# A three-helix minibinder against a Cytophagales carboxyltransferase domain-containing protein

## The covered surface

The binder covered a largely nonpolar patch of strands and loops, with charged residues at its rim, on a carboxyltransferase domain-containing protein from Cytophagales. Every structure and binding outcome described here came from computation rather than experiment.

Target sequence: MKGLFTLSILSEKAICVFLNKEIGLEAHREVLKLKETIESQKWPWLLETVPAYNSLGIFVDISFFESNTSLLIFFENWFSENIIDVNDASFPKTLIKSIPIKYDGVDLSFVSNYCKIPVNEVIAIHSQAVYTVAMIGFLPGFPYLLGMDERIFVPRKSTPRLKVAKGSVGIGGFQTGIYPSESPGGWQIIGTTALELFDLENLSYLSIGDKVKFKPI

Starting binder, 69 residues: GAKEFLEEIIEKVGEALLLAMKDPGKVPHLKQVVQNLKDKFERERAGFSKAFQREMERYFFHTEILFSL

Co-folded model of the target and the binder:
Amino acid sequence: MKGLFTLSILSEKAICVFLNKEIGLEAHREVLKLKETIESQKWPWLLETVPAYNSLGIFVDISFFESNTSLLIFFENWFSENIIDVNDASFPKTLIKSIPIKYDGVDLSFVSNYCKIPVNEVIAIHSQAVYTVAMIGFLPGFPYLLGMDERIFVPRKSTPRLKVAKGSVGIGGFQTGIYPSESPGGWQIIGTTALELFDLENLSYLSIGDKVKFKPI
Amino acid sequence: GAKEFLEEIIEKVGEALLLAMKDPGKVPHLKQVVQNLKDKFERERAGFSKAFQREMERYFFHTEILFSL
């Protein structure tokens, strides 16, 4: 391992590969490239690869290995013997999913004051970016979107809200996303959407790797 | 079923998350709540659709990654 990746055991049948690179669009593109490279090997024991911000979960049929330690050693050797091409040669032509949003969030003025950017410019910055769904977690269907402009990064609230309404769109640190259900939360709420992010019939509306853009209404 | 399990996740993770946001010393409790839900999912997985099972597997993986952030 040359310091580009850190491997760890995730479970009996899975390992996790972390890029030794800060979270961001570049690191996430490399995760997606790594996913493609691993899937291209066509290993019959490979069940699923699941990307995250700057890591990749690799799930296998463990019957092909003596243990998850053997699995880890296999990948440590594979990475040491194979130079992963990190060039940005892959840019999938994905449809950008539009998320209608009303920029009526109670924290919009706080974001404006903290960032020293007028409210209408906060809205423009947030809505003009094209985001990538990097993870879905904590709440089923809760998308963590990557690609927000750093000019509108704000800290989470010091005192979290007990009830954040379903459909709330927020900013917390470098992250933006949408609450798929009512829950406690500490993100700064900048708007609302009526879009259904999760239901039992269709499950998550957004998938990892999807491109999204907020459309002001 | 799946509806009741989702409602349980939202309720229990939401409560534990609120505590952890107020007191970082409660992060181990949040992790344990998530692990308990994951264990329950594994015991009951045969009663869920394959699509729901895959959704929950991704959910638990990502949620555990979020603890590292």
């Amino acid at each position: 391992m040359k310091g580009l990746f850190t491997l760890s055991i995730l479970s009996e049948k899975a390992i996790c590969v972390f890029l030794n690179k800060e979270i961001g669009l570049e690191a996430h593109r490399e995760v997606l490239k790594l996913k493609e490279t691993i899937e291209s090997q066509k290993w019959p024991w490979l069940l699923e690869t699941v990307p995250a911000y700057n890591s990749l979960g690799i799930f296998v049929d463990i019957s092909f290995f003596e243990s998850n330690t053997s699995l880890l050693i296999f990948f440590e050797n594979w990475f040491s013997e194979n130079i992963i091409d990190v060039n940005d040669a892959s840019f999938p032509k994905t449809l950008i999913k539009s998320i209608p949003i009303k920029y009526d969030g109670v924290d919009l003025s706080f974001v404006s004051n903290y960032c020293k950017i007028p409210v209408n410019e906060v809205i423009a910055i947030h809505s003009q970016a094209v985001y990538t769904v990097a993870m879905i977690g904590f709440l089923p269907g809760f998308p963590y979107l990557l690609g927000m402009d750093e000019r509108i990064f704000v800290p989470r609230k010091s005192t979290p809200r007990l009830k954040v309404a379903k459909g709330s769109v927020g900013i917390g640190g470098f992250q933006t996303g949408i609450y798929p259900s009512e829950s406690p939360g500490g993100w700064q709420i900048i708007g609302t959407t009526a879009l259904e992010l999760f239901d039992l019939e269709n499950l998550s509306y957004l998938s990892i790797g999807d491109k999204v853009k907020f459309k002001p209404i | 079923g799946a509806k009741e399990f989702l409602e349980e996740i939202i309720e229990k993770v939401g409560e534990a998350l609120l505590l952890a946001m107020k007191d970082p010393g409660k992060v181990p409790h949040l992790k344990q709540v998530v692990q308990n839900l994951k264990d329950k999912f594994e015991r009951e997985r045969a009663g869920f659709s394959k699509a729901f099972q895959r959704e929950m597997e991704r959910y638990f993986f990502h949620t555990e990654i979020l603890f590292s952030l």

The binder's third helix lay across the target's strands and reached the loop running from Gly137 to Gly141. Its first helix met the same loop and extended to target Pro160 and Pro184. Each mutant was made from the running best, initially the starting binder, and compared with it. All edits refer to binder residues.

## Around the Phe138 loop and the strands

For p.Ile9Phe/p.Lys22Met, the predicted binding outlook was negative. In the first helix, the new phenylalanine rested on target Pro140 as isoleucine had, while methionine only grazed target Pro160, which lysine had lain against. Binder Tyr59 also lost contact with target Phe138 and Leu139, and its hydrogen bond moved to the backbone of target Gly141. The larger ring may have disturbed the fit around this loop, although neither edit was tested alone.

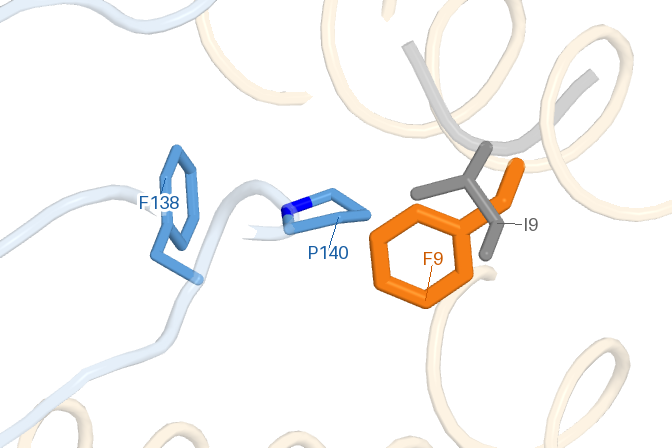
The p.Ile9Phe edit beside target Phe138 and Pro140, with the old side chain gray, the new one orange and target residues blue. Each close-up shows one of several predicted models, with close polar atoms joined by dashes; the text goes by what most predictions agree on, which may be fewer bonds.

With p.Thr63Tyr in place, the binder was predicted to underperform the running best. This third-helix position kept its contact with target Phe138 and its hydrogen bond to that residue's backbone. However, neighboring binder His62 lost its hydrogen bond to the backbone of target Pro51 and its contact with target Ala52, suggesting that tyrosine's bulk altered how the helix sat.

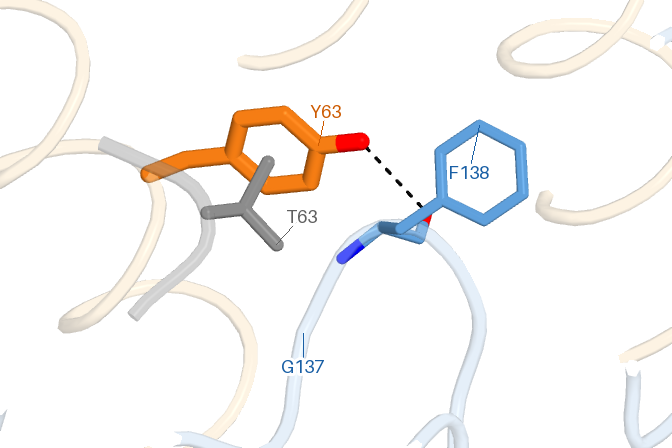
The p.Thr63Tyr edit with target Gly137 and Phe138.

The computed call on p.Glu55Met/p.Phe61Ile, both in the third helix, was neutral. Methionine stayed against target Phe198 and Leu203 but gave up the hydrogen bond to target Ser204. Isoleucine retained target Leu10 and exchanged Cys16, Val50 and Gly57 for Phe59, so a different nonpolar shape seemed acceptable on these strands.

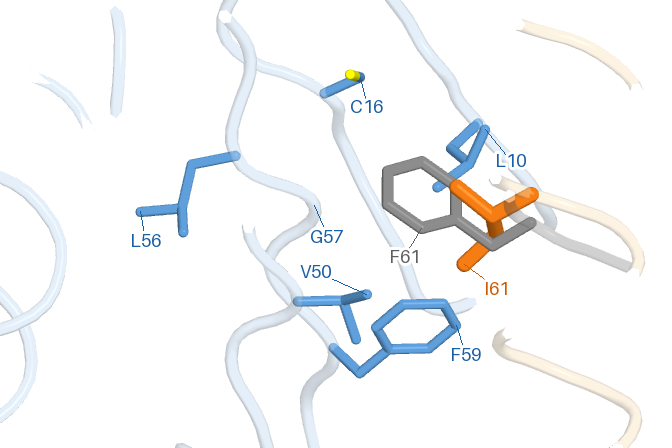
The p.Phe61Ile edit among target Leu10, Cys16, Val50 and Phe59.

By prediction, p.Glu55Gln was a non-event for binding. Glutamine kept only target Leu203, losing Phe198 and the hydrogen bond to Ser204. Because this edit stood alone, it suggested that neither that bond nor the negative charge contributed much.

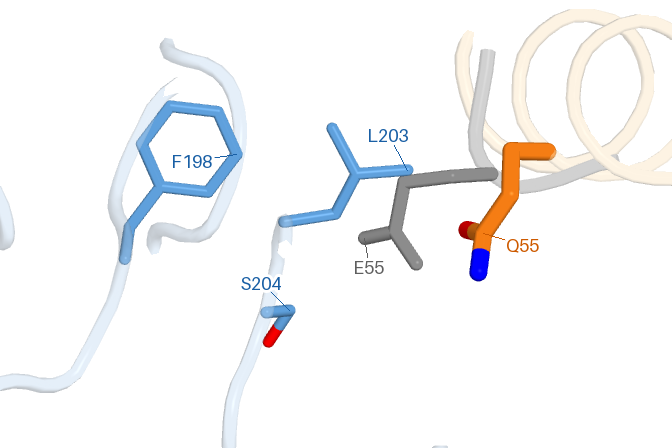
The p.Glu55Gln edit near target Phe198, Leu203 and Ser204.

Making p.Ile10Met/p.Met21Tyr left expected binding about the same. Methionine at position 10 settled onto target Leu139 and Pro140, which isoleucine had only brushed. Farther along the first helix, tyrosine kept target Pro160 and traded Pro184 and Gly185 for Arg156, Lys157, Thr159 and Gly186, with a hydrogen bond to the Lys157 backbone. The broader footprint brought no evident benefit.

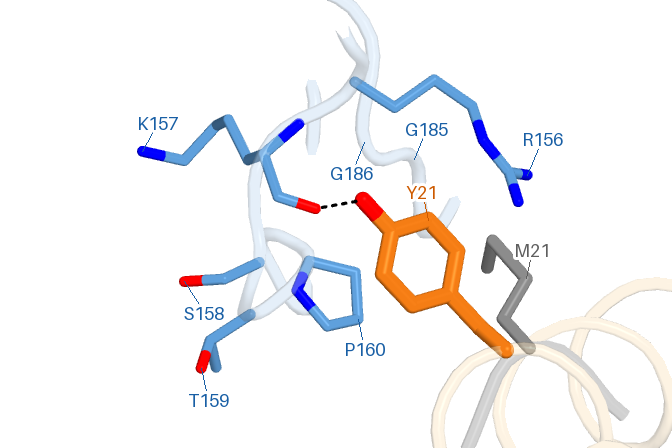
The p.Met21Tyr edit with target Arg156 to Pro160, Gly185 and Gly186.

Against the target, p.Phe52Trp/p.Tyr59Gln made for an essentially unchanged binder in the predictions. Binder Tyr59 had lain along target Gly137 to Pro140 and hydrogen-bonded to the Phe138 backbone. Glutamine lost that bond but touched target Ile136, Gly137 and Pro140. Earlier in the third helix, tryptophan covered target Phe198, Leu200 and Leu203, where phenylalanine had scarcely reached Leu203. A gain there may have offset a loss at position 59. The starting binder remained the running best.

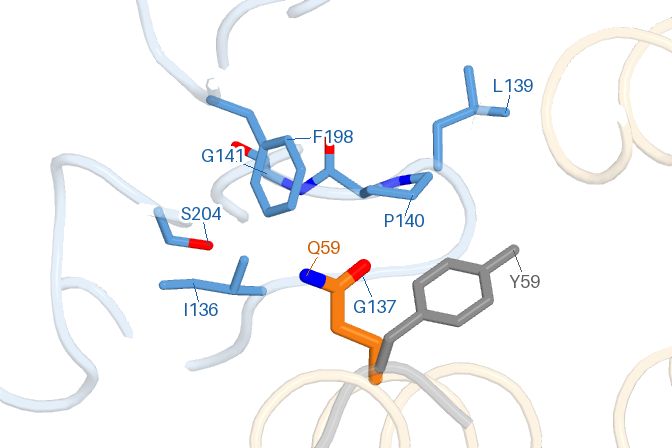
The p.Tyr59Gln edit with target Ile136, Gly137, Leu139 and Pro140.

## The charged rim and the flanks of the site

The predicted outlook for p.Ile10Arg/p.Glu57Thr was positive, and this mutant became the running best. Binder Glu57, in the third helix, had sat close to the equally negative target Glu48. Threonine removed that pairing and rested on target Phe59. Binder Arg54 now met target Glu48, and binder Glu42 formed a salt bridge with target Lys13. Arginine at position 10, like isoleucine, made only glancing contact. Relief of charge repulsion was a plausible explanation, but the edits were not separated.

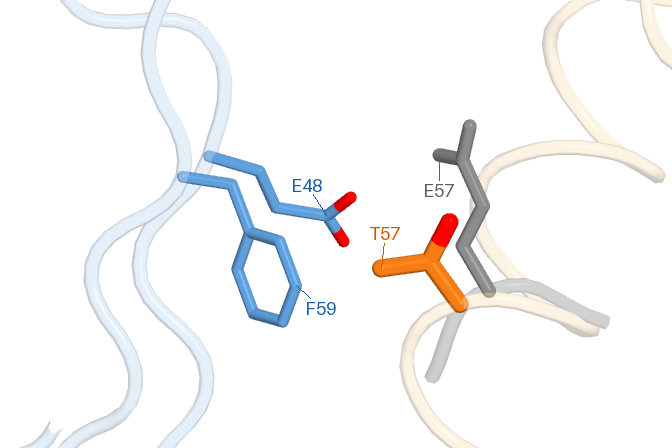
The p.Glu57Thr edit beside target Glu48 and Phe59.

With p.Arg45Lys/p.Ile65Lys, the binder appeared to match the running best in modelled binding. Position 45, in the second helix, still placed a positive charge near target Lys13. In the third helix, isoleucine had leaned on target Phe18 and Met135, whereas lysine only skimmed Cys16, Ala52, Ser55 and Met135. Snug nonpolar contact at position 65 therefore seemed dispensable.

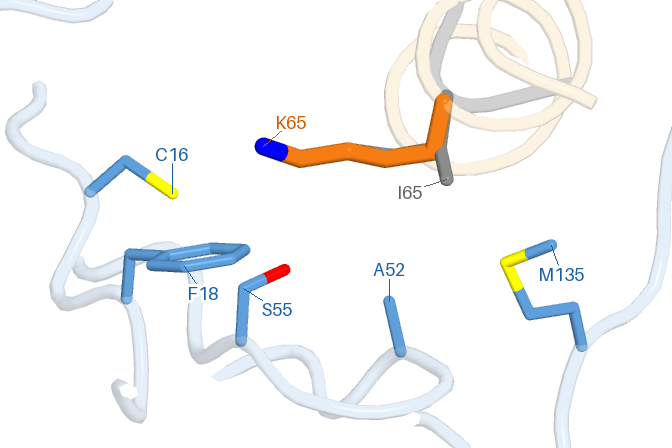
The p.Ile65Lys edit among target Cys16, Phe18, Ala52, Ser55 and Met135.

When p.Phe67Ile was evaluated, the computed call was favorable, and the edit was carried forward. Both side chains, near the end of the third helix, lay against target Phe138. The smaller, branched isoleucine may have fitted more comfortably beside that ring, but the unchanged contacts did not explain the gain.

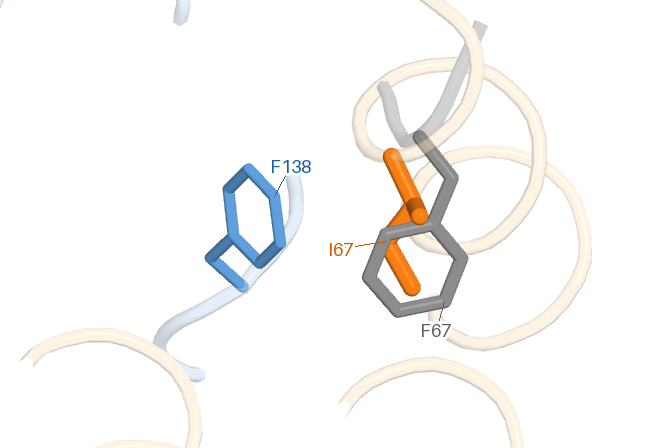
The p.Phe67Ile edit against target Phe138.

The predictions counted p.Leu17Gln/p.Met21Leu as a gain for binding, and both first-helix edits joined the running best. Glutamine kept the contact with target Phe138 that leucine had been making. At position 21, leucine retained target Pro160 and Gly185 but released Pro184. Its less flexible side chain might have suited the proline surface, although no new contact accounted for the result and neither edit could be credited alone.

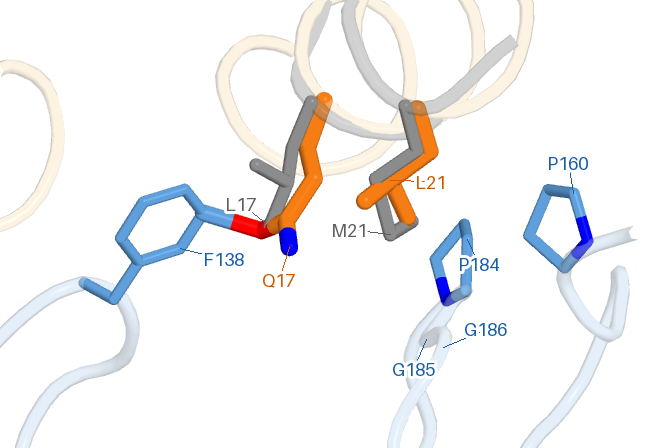
The p.Leu17Gln/p.Met21Leu edits with target Phe138, Pro160, Pro184, Gly185 and Gly186.

## Along the third helix

Introducing p.Lys38Glu/p.His62Glu compromised predicted binding. Binder His62 had nestled among target Val50, Ala52, Met135, Ile136 and Ile208, hydrogen-bonding to the backbones of Pro51 and Ile136. Glutamate lost the Pro51 bond and the Ala52 contact. Histidine can both donate and accept hydrogen bonds, whereas a carboxylate only accepts them and is costly to bury, which may explain the decline. The accompanying second-helix edit removed a faint contact with target Leu10 and reversed a charge, so it could also have contributed.

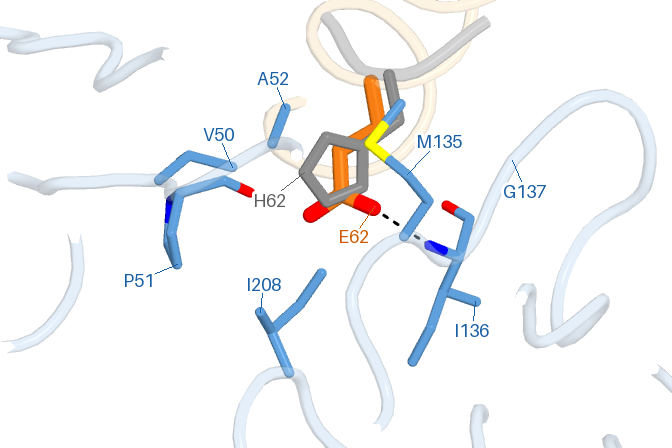
The p.His62Glu edit among target Val50, Pro51, Ala52, Met135, Ile136 and Ile208.

In the models, p.Arg54Met made for a binder of much the same strength. Methionine lay against target Glu48 as arginine had, and binder Thr57 also came into contact with that glutamate. A positive charge at position 54 thus appeared unnecessary, despite the acidic neighbor.

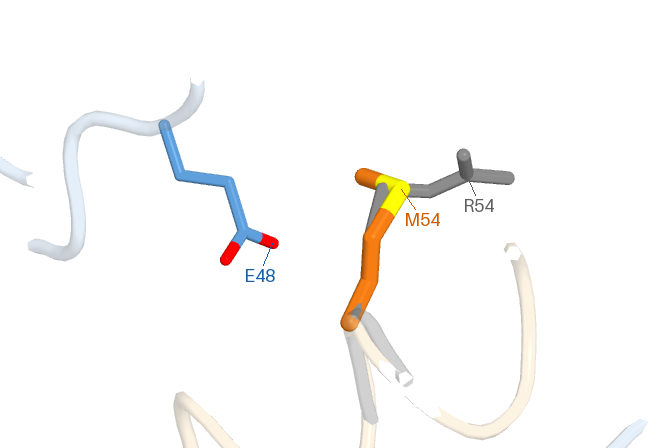
The p.Arg54Met edit beside target Glu48.

For p.Leu21Gln/p.Tyr59Asp, the computed binding outlook was negative. Glutamine kept target Pro160, lost Gly185 and gained a hydrogen bond to the Gly186 backbone. Aspartate hardly reached the target loop that tyrosine had covered, and the bond to the Phe138 backbone disappeared. Since glutamine at position 59 had been tolerated alongside binder Trp52, aspartate's shortness or charge, or the lack of a compensating edit, may have mattered. An effect of position 21 could not be excluded.

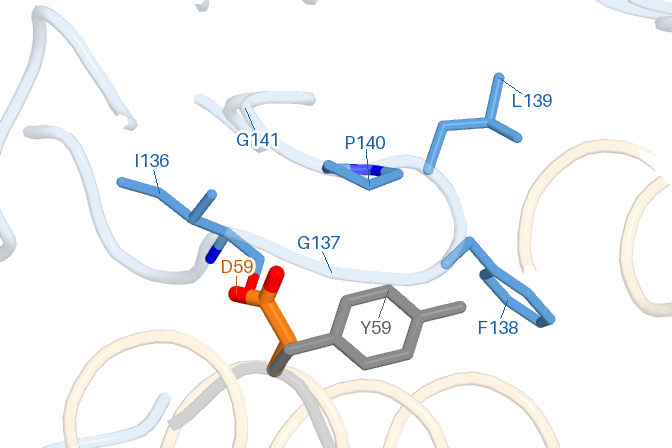
The p.Tyr59Asp edit along target Ile136 to Gly141.

Carrying p.Phe61Leu/p.Leu69Phe, the binder was expected to match the running best. Leucine at position 61 kept target Leu10 and Val50 and gained Phe59, while losing Cys16, Ala52, Leu56 and Gly57. At the binder's terminus, phenylalanine added target Ile23 and Phe174 to the existing contact with Tyr53. The two changes may have cancelled, or each may have mattered little.

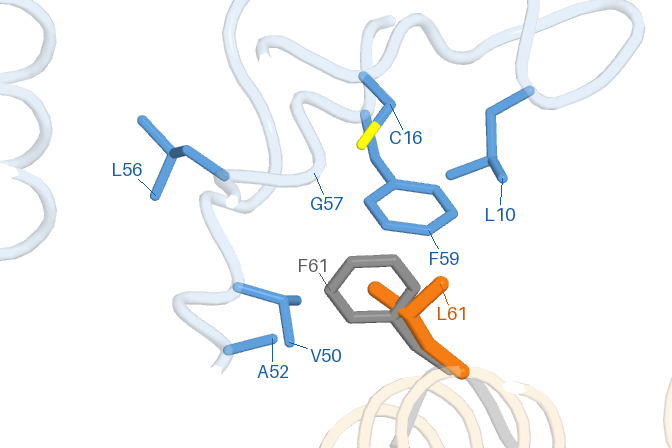
The p.Phe61Leu edit among target Leu10, Cys16, Val50, Ala52 and Phe59.

The mutant p.Glu42Ile/p.Phe61Met received a neutral call for predicted binding. Isoleucine gave up the second helix's salt bridge to target Lys13 and found no lasting contact in its place. Methionine touched target Leu10, Val50, Gly57 and Phe59. The result suggested that the salt bridge added little and, again, that position 61 did not require an aromatic ring.

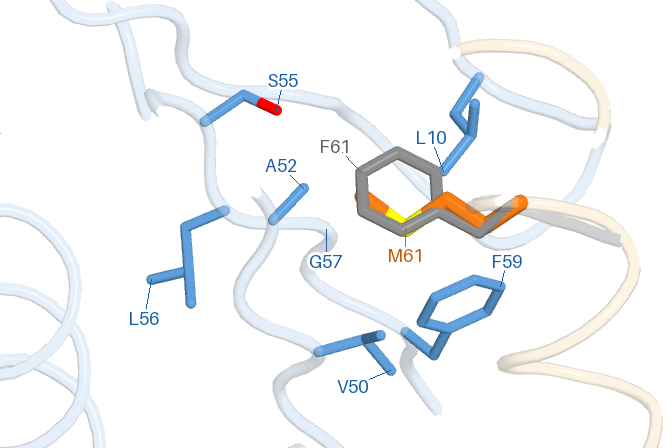
The p.Phe61Met edit with target Leu10, Val50, Gly57 and Phe59.

As modelled, p.Ala51Asp/p.Arg54Lys was of little consequence for binding. Aspartate, like alanine, merely brushed target Leu203, and lysine took over arginine's contact with target Glu48, which binder Thr57 also touched. A peripheral edit and a conservative one apparently left the interface much as it was.

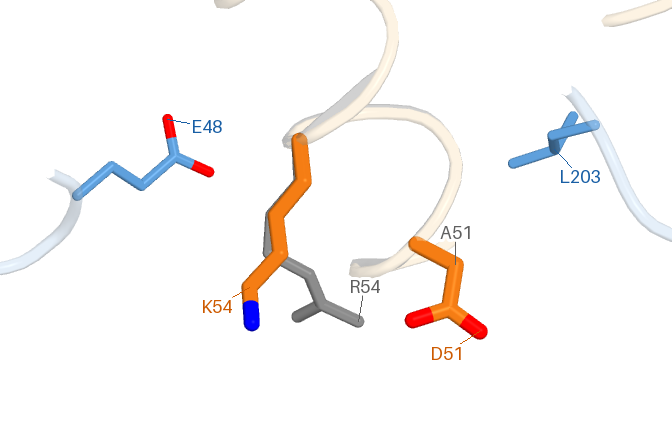
The p.Ala51Asp/p.Arg54Lys edits near target Glu48 and Leu203.

Once p.His62Val/p.Thr63Pro was made, predicted binding was severely compromised. Valine touched only target Met135 and lost histidine's hydrogen bonds to the target backbone. Proline lost both the contact and the hydrogen bond with target Phe138, and binder Leu66 came away from target Met135, Gly137 and Tyr144. Proline lacks the amide hydrogen that sustains a helix, so local distortion probably compounded the loss of histidine, although their shares were unresolved.

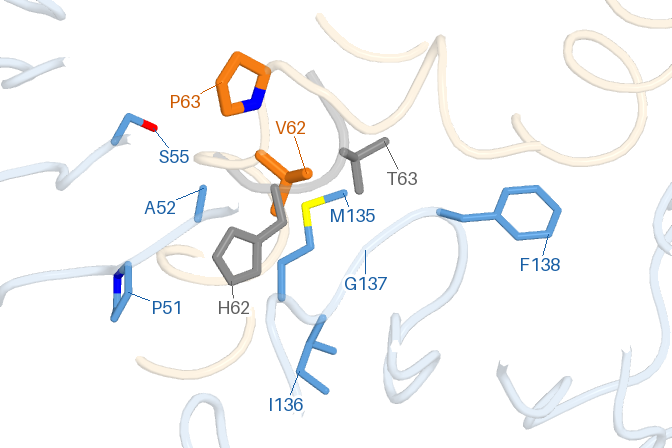
The p.His62Val/p.Thr63Pro edits with target Pro51, Ala52, Ser55 and Met135 to Phe138.

## The interface as a whole

The best design overall carried p.Ile10Arg/p.Leu17Gln/p.Met21Leu/p.Glu57Thr/p.Phe67Ile. It was predicted to bind far better than the starting binder, and its interface was modelled with confidence.

Final sequence: GAKEFLEEIREKVGEAQLLALKDPGKVPHLKQVVQNLKDKFERERAGFSKAFQREMTRYFFHTEILISL

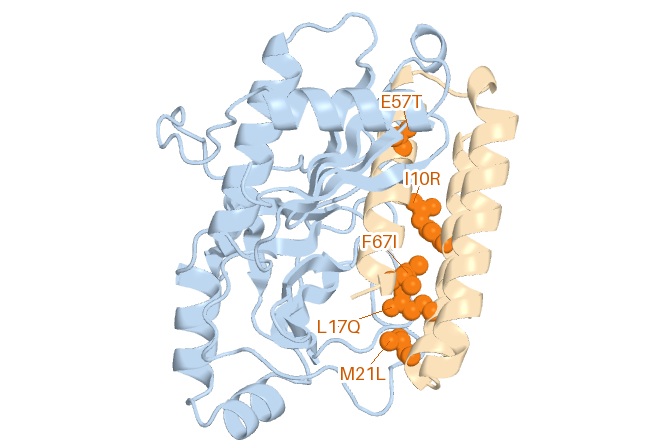
The final complex, with the target pale blue, the binder pale orange and side chains that differ from the start as orange spheres.

The predictions favored an intact third helix spanning the target's strands and its Phe138 loop. At its center, binder His62 supplied hydrogen bonds to the target backbone within a nonpolar setting, while Thr63 and Tyr59 held the loop. Binder Leu66 also lay against the loop but was never varied. Isoleucine was preferred to phenylalanine at position 67, and position 61 accepted phenylalanine or, in paired edits, isoleucine, leucine or methionine. On the first helix, the favored combination placed binder Gln17 against target Phe138 and binder Leu21 against target Pro160. Near target Glu48, it placed an uncharged threonine at position 57, introduced together with binder Arg10.

The predictions argued against a bulky ring at position 63. With the caution due to paired edits, they also disfavored proline there, glutamate or valine at 62, aspartate at 59, and phenylalanine at 9 combined with methionine at 22. Binder positions 42, 54, 55 and 65 tolerated changes of charge, and a wider spread of contacts did not by itself improve predicted binding.